The target was the bacterial pyrroloquinoline quinone biosynthesis peptide chaperone PqqD.

Target sequence: MTDKTTLKRPILSPHVRYRWDSLRRQHQLIFPEGMLILNPPSAAILTRCDGRPLDALMEDLVTEFPSAKPHDDVRDFLEEMTRRGFVHEADPDD

Starting minibinder sequence: MEVEKKAVFKLPEGEEVEVEAIKYGFTIPLSILLRIRIKKAKEKEREIIVAGPPSKETPEELIEKGKKIAEENVEVLKELAEEEQ

Structure prediction before any mutation:
């Protein structure tokens, strides 16, 4: 009875935004209740959550990081971000 | 995700801070390591969540890291609250 939780077109939720804090040299995801401090791999994933197909996102990550095999790790991370409300399924007409 | 260790302290301006070190159930390179909740009287609670790879640090070491992160980043939360007005 496992339903699919994998997003097809991941996108940051409407009240969530990415920013780089140059004073703290820090990738940040900002939301009304606070912030998420990102490491470089997390930031790479989330800045590509713009509604593109997941396969395109994966391909871009593999191109930028050719030694990595990110597929399962990215999927797990996106599931956690979805559970926390930071990421959701994009509307295909947007 | 299970809280492995928790500490409570106050920042100099009276903010009450709770830091939680998070126990891994799996080894993944992208996990939640710390949850930091910051509360000041009559203001809504704000939080800082820290993502990172699985850590070899002890829960005690993660708590100390969380205290430093809270001190360094509470001003970000204040700046953002002012911009929302």

Every structure and binding effect described here was predicted by computer rather than measured.

Trial 1 made p.Ile28Phe in a binder loop and p.Arg35Glu in strand 3. Judged against the reference (the best design so far, initially the start), the predicted hold was firmer. Phe28, like isoleucine, only grazed target Asp73. Arg35 had lacked a steady partner, whereas Glu35 formed a salt bridge with target Arg84, a plausible but unisolated source of the gain. Both mutations were kept.

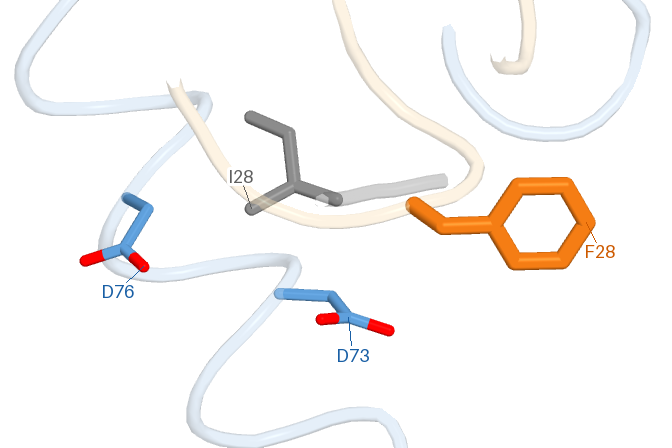
p.Ile28Phe beside target Asp73 and Asp76, with the old side chain gray, the new one orange and target residues blue. Throughout, dashed lines are the polar contacts of just the one model drawn; the text follows the consensus of the predictions, so the two can differ.

Trial 2 combined p.Phe28Asn, p.Glu35Gly, p.Ile48Trp in strand 4 and p.Asn73Tyr in the helix. Introduced into the reference, they produced a large predicted loss of binding. No reliable complex emerged, so the cause was uncertain. Glycine could not keep the salt bridge, and tryptophan may have been too bulky where Ile48 had rested against target Met35 and Ile37.

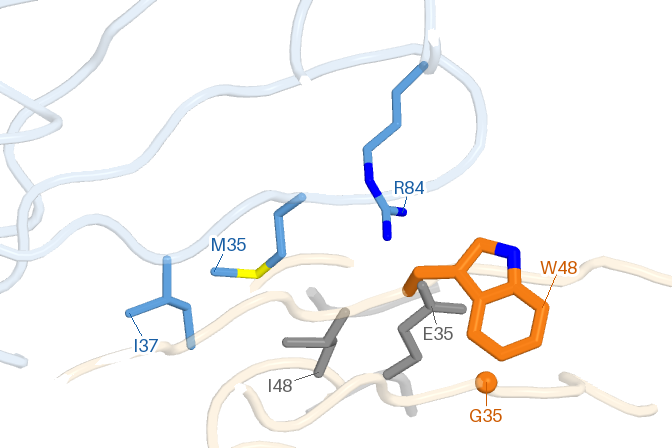
p.Ile48Trp and p.Glu35Gly overlaid on the earlier pose, with target Met35, Ile37 and Arg84.

Trial 3 made p.Pro53Gln in a loop and p.Glu75Gln, p.Leu80Ser and p.Glu83Gln in the helix. Versus the reference, this was predicted to be a far weaker binder. It could not be placed with confidence, perhaps because serine could not replace Leu80's nonpolar contact with target Ile30, nor neutral glutamine Glu83's salt bridge with target Arg17.

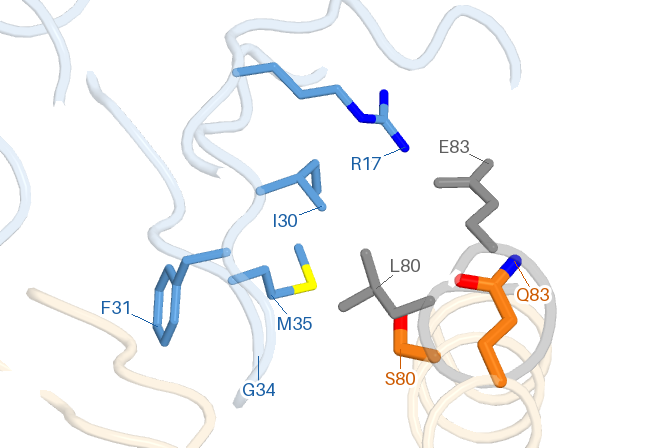
p.Leu80Ser and p.Glu83Gln overlaid on the earlier pose, near target Arg17 and Ile30.

Trial 4 paired p.Glu47Tyr in strand 4 with p.Val76Glu in the helix. With both in place, modelled binding fell sharply. Tyr47 kept its backbone hydrogen bonds and added packing against target Phe31 and Glu33. Glu76 formed salt bridges with target Arg19 and Arg24, but gave up valine's packing against target Arg24 and Met35 and sat near the like-charged target Asp21. Binder Glu83 also lost its bridge. These costs apparently outweighed the new contacts.

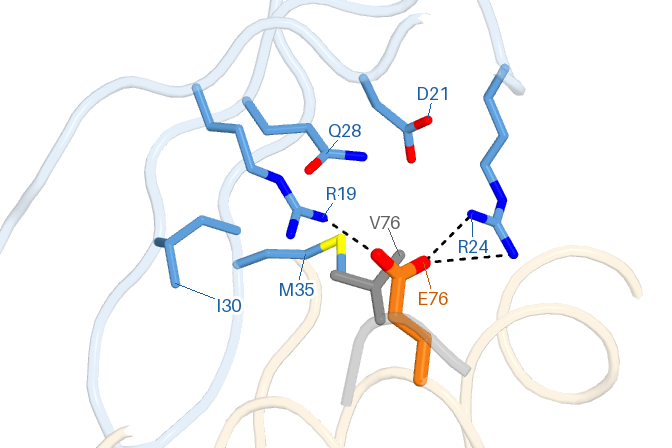
p.Val76Glu among target Arg19, Asp21, Arg24 and Met35.

Trial 5 brought p.Glu47Ile, the loop mutation p.Glu57Leu, and p.Glu72Lys and p.Leu80Ile in the helix. The prediction flagged a possible affinity gain. Ile47 added contact with target Phe31, and Ile80 reached beyond target Ile30 to Pro32 and Gly34, suggesting better coverage of this nonpolar patch. Lys72 lay against target Arg24, which glutamate had only brushed, and made a backbone hydrogen bond to it. Leu57 found no partner. Elsewhere, binder Phe26 met target Asp76 and binder Met1 left target Glu80. All four mutations were carried forward.

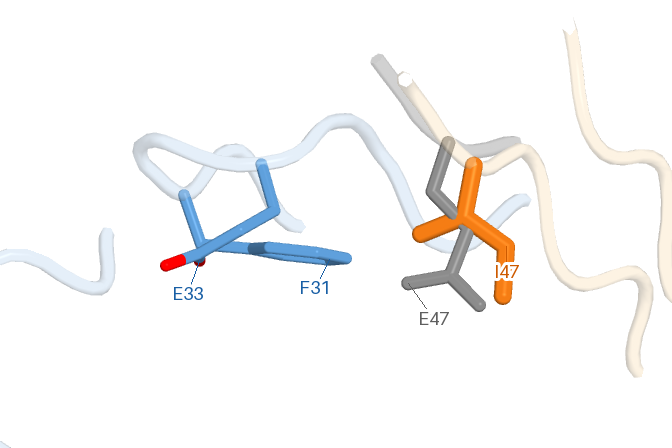
p.Glu47Ile beside target Phe31 and Glu33.

Trial 6 tested p.Phe26Trp and p.Thr27Ile in a loop, with p.Glu35Arg and p.Arg46Lys in the strands. The computed verdict was neutral. Residue 26 moved from target Asp76 to Glu80 and Arg84, and Lys46 kept a hydrogen bond to target Pro32 while adding contact with Glu33. These changes may have offset the loss of Thr27's hydrogen bond to target Asp73, Glu35's salt bridge and some packing elsewhere. The reference stayed.

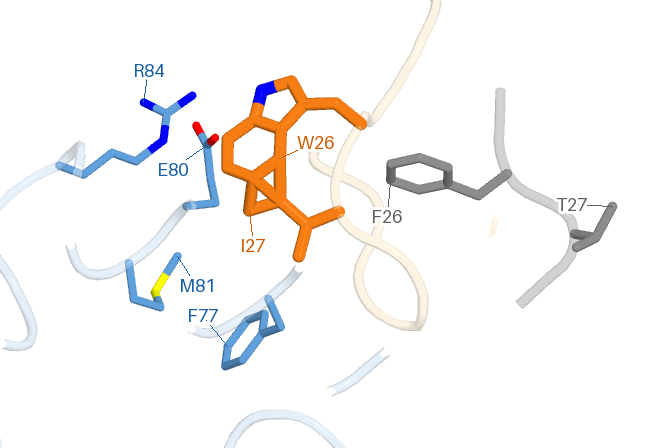
p.Phe26Trp and p.Thr27Ile near target Phe77, Glu80 and Arg84, with the old binder overlaid on the new pose.

Trial 7 made p.Tyr24Glu in a loop and p.Gly52Thr in strand 4. The predicted hold was looser than the reference's. Tyr24 had skimmed target Glu80, whereas Glu24 made no lasting contact, possibly through charge repulsion. Thr52, like glycine, hardly met target Asn39. Binder Phe26 left target Asp76, while binder Ile32 gained target Arg84.

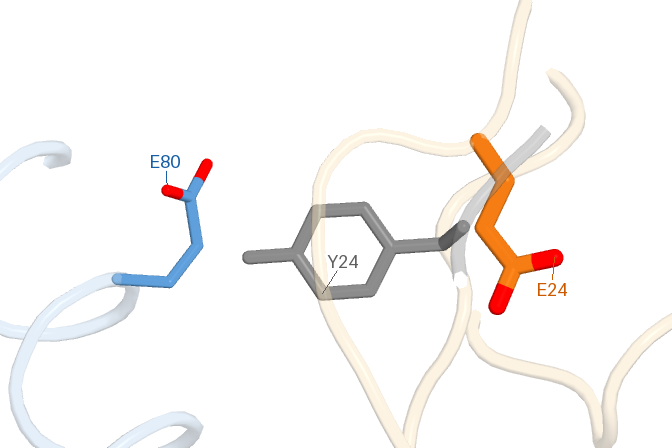
p.Tyr24Glu beside target Glu80.

Trial 8 combined p.Phe26Ile and p.Leu30Gln in the loop, p.Ile49Leu in strand 4 and p.Glu84Arg in the helix. Together they produced no net change in predicted binding. Gln30 traded much of leucine's packing for hydrogen bonds to target Asn39 and Ser42, and Leu49 preserved isoleucine's contacts with target Leu36, Arg84 and Phe86. Residue 26 lost its partner, while the binder's new Arg84 settled against target Pro32. None was kept.

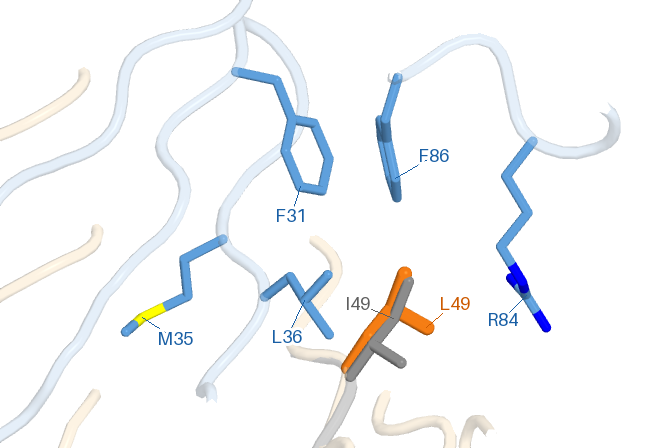
p.Ile49Leu among target Met35, Leu36, Arg84 and Phe86.

Trial 9 paired p.Phe28Asn with p.Ala51Val in strand 4. Versus the reference, this was probably the stronger binder, as modelled. Asn28 sat against target Asp73, which phenylalanine had only grazed. Val51 retained the backbone bond to target Ile37 and reached target Leu38 and Phe77, plausibly filling nonpolar space that alanine left empty. Binder Ile32 gained target Glu80 and Arg84, and binder Arg46 gained target Glu33, though Phe26 left target Asp76. Both mutations joined the reference.

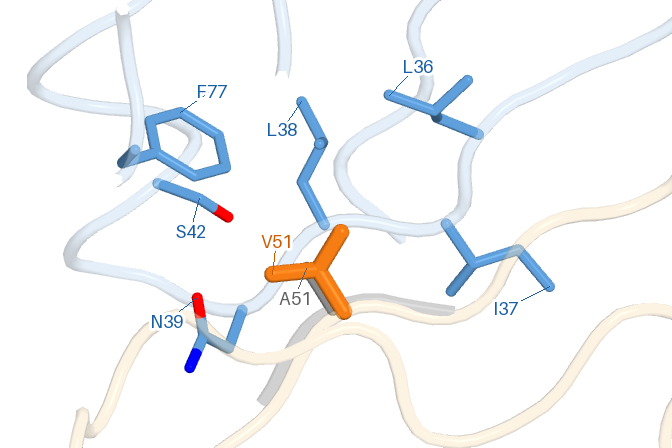
p.Ala51Val near target Ile37, Leu38 and Phe77.

Trial 10 made p.Glu35Ile, p.Glu45Gln in a loop, and p.Lys72Pro and p.Val76Thr in the helix. With these in place, predicted binding fell. Ile35 could not form the salt bridge, Pro72 nearly lost target Arg24, and Thr76 exchanged valine's packing for a hydrogen bond to that arginine. Gln45 remained peripheral. Proline may also have disturbed the helix, since binder Ile80 lost target Pro32 and Gly34.

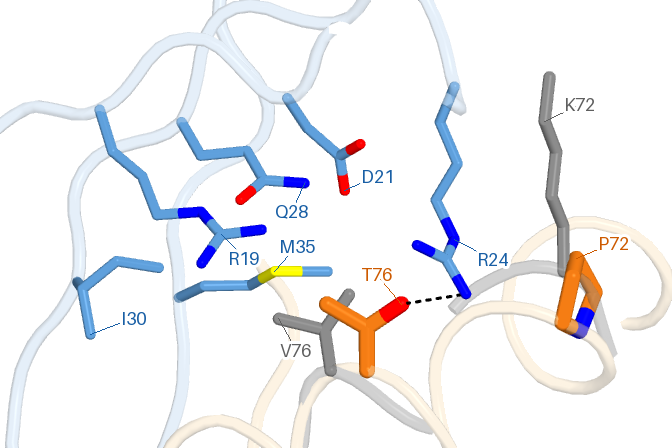
p.Val76Thr and p.Lys72Pro near target Arg24 and Met35.

Trial 11 brought p.Leu30His and p.Val51Glu, with p.Ile69Ala and p.Ala70Leu in the helix. The prediction flagged a possible large affinity loss. The binder shifted, and His30 kept none of leucine's contacts with target Pro41, Ser42, Ile45, Asp73 and Phe77. Glu51 hydrogen-bonded to target Asn39 but lost valine's backbone pairing and packing, suggesting that charge suited this nonpolar site poorly. The two helix positions had little or no target contact before or after.

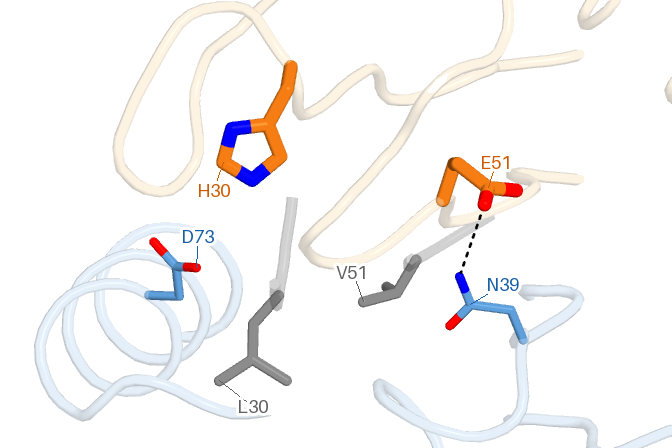
p.Leu30His and p.Val51Glu near target Asn39 and Asp73, with the old binder overlaid on the new pose.

Trial 12 tested p.Asn28Val, p.Glu35Arg, p.Ile47Pro and p.Val51Ala. The computed verdict was a large loss. No dependable pose was found. Proline lacks an amide hydrogen and may have broken residue 47's backbone pairing with target Glu33 and Met35, while the reversions removed the charge partner of target Arg84 and the bulk that had reached target Leu38.

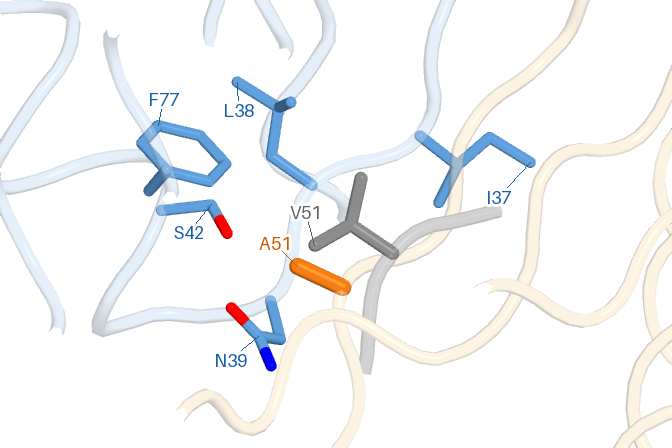
p.Val51Ala near target Ile37, Leu38 and Phe77.

Trial 13 paired p.Asn28Ile with p.Leu34Val in strand 3. Against the reference, the predicted hold was far looser. Ile28 still lay against target Asp73, and residue 34 had no steady target contact in either form. Binder Tyr24 gained a hydrogen bond to target Glu80, while binder Arg46 and Ile80 lost some packing. The contacts did not explain so large a drop.

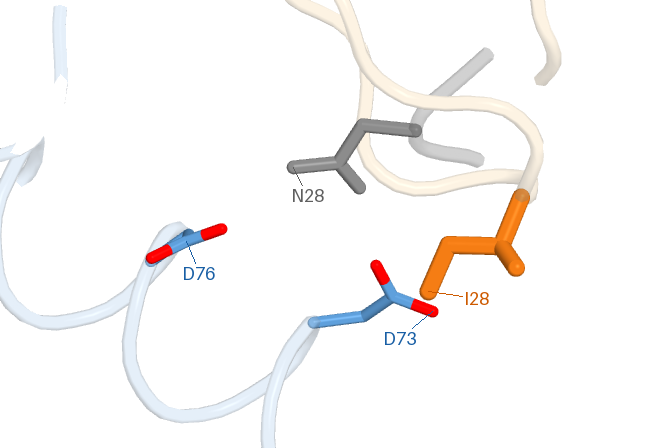
p.Asn28Ile beside target Asp73 and Asp76.

Trial 14 introduced p.Asn28Leu and p.Ile47Val, which produced a loss in predicted binding. Both positions kept their partners, including target Asp73 and Phe31, but binder Val51 lost target Leu38. A subtle change in the strand's seating may have contributed.

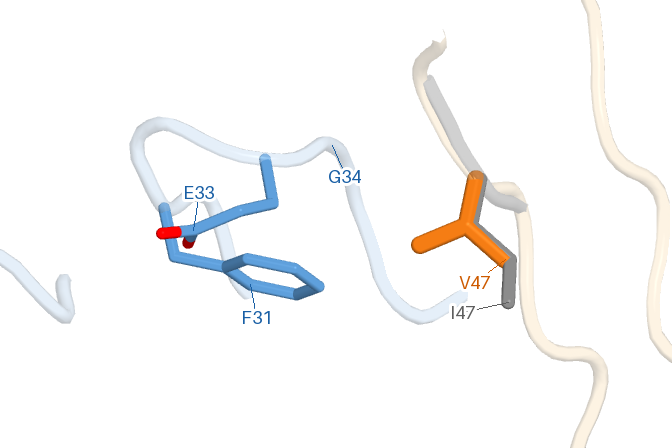
p.Ile47Val beside target Phe31, Glu33 and Gly34.

Trial 15 made p.Pro29Arg in the loop and p.Ile32Thr in strand 3. The variant was expected to bind about as well as the reference. Arg29 replaced a backbone hydrogen bond to target Asn39 with a salt bridge to target Asp73. That perhaps balanced the smaller Thr32's retreat from target Glu80 and Arg84, and Leu30's loss of target Ile45. Neither mutation was kept.

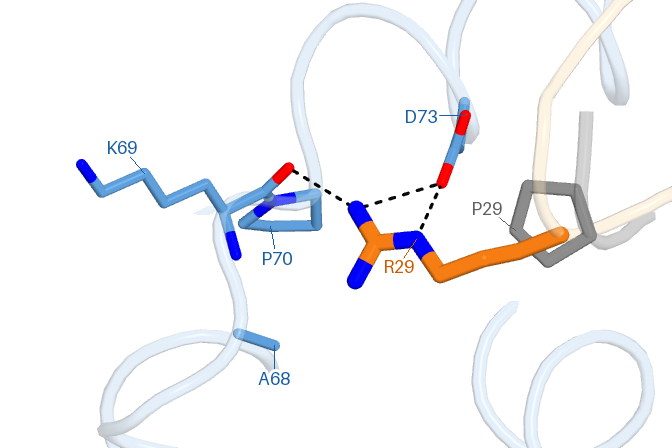
p.Pro29Arg near target Lys69, Pro70 and Asp73.

Trial 16 paired p.Leu30Val with p.Ser31Gln in strand 3. With both in place, modelled binding stayed level. Valine, still nonpolar, kept all of leucine's partners except target Asp73, whose backbone accepted a hydrogen bond from binder Asn28. Residue 31 remained unengaged, and binder Arg46 lost target Glu33. The reference was unchanged.

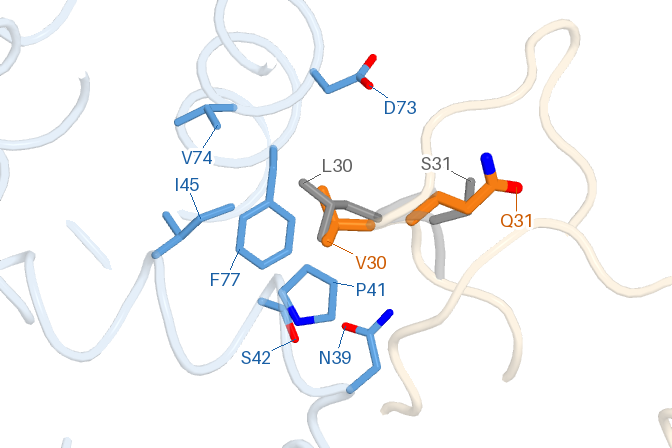
p.Leu30Val and p.Ser31Gln near target Pro41, Ser42, Ile45 and Phe77.

Trial 17 combined p.Asn28Ile and p.Ile47Ser. The prediction flagged a possible affinity loss. Ser47 retained the backbone bonds but lost target Phe31, presumably being too small and polar to cover the ring. Ile28 stayed against target Asp73, and binder Tyr24 gained target Glu80. Either mutation could have been responsible.

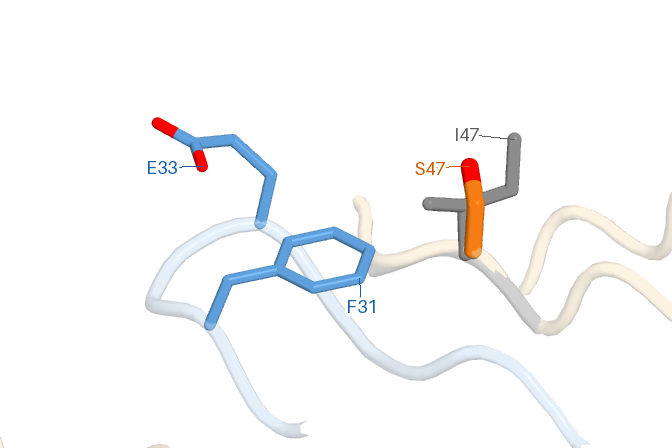
p.Ile47Ser beside target Phe31 and Glu33.

The best design overall came from trial 9. It had a confidently modelled interface and was predicted to bind far better than the start, from which it differed by p.Ile28Asn, p.Arg35Glu, p.Glu47Ile, p.Ala51Val, p.Glu57Leu, p.Glu72Lys and p.Leu80Ile.

Final sequence: MEVEKKAVFKLPEGEEVEVEAIKYGFTNPLSILLEIRIKKAKEKERIIIVVGPPSKLTPEELIEKGKKIAEKNVEVLKEIAEEEQ

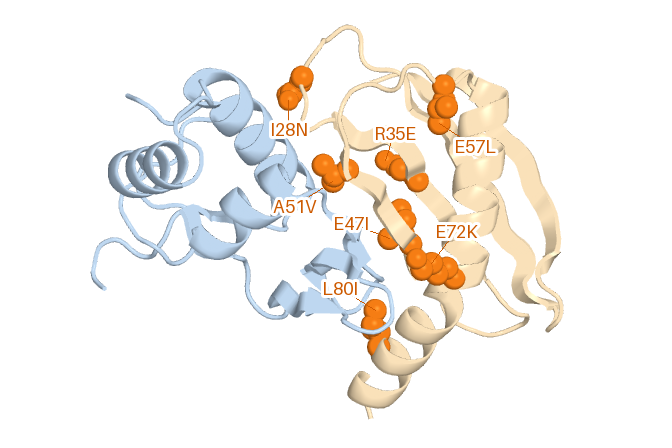
The final complex, with the target pale blue, the binder pale orange and side chains that differ from the start as orange spheres.

The predictions favored a binder strand whose backbone paired with target Glu33, Met35 and Ile37, carrying medium-sized nonpolar side chains: Ile47 against target Phe31, Ile48 against target Met35 and Ile37, isoleucine or leucine at 49 against target Leu36 and Phe86, and Val51 against target Leu38 and Phe77. On the helix, they favored nonpolar Val76 and Ile80 over target Met35 and Ile30, with Lys72 along target Arg24. Binder Glu35, Glu79 and Glu83 matched target Arg84, Arg19 and Arg17, although one variant lost the first bridge without net cost. In the loop, position 30 accepted leucine, valine or, in one combination, glutamine near target Phe77. Asn28 appeared preferable to aliphatic residues, though it was never tested alone.

The predictions disfavored variants with proline at binder positions 47 or 72, glutamate at 24, 51 or 76, tryptophan at 48, or small polar residues at 47, 76 or 80. Each came with other mutations, so individual blame remained an inference, but the pattern favored preserving strand pairing and nonpolar packing before adding polar contacts.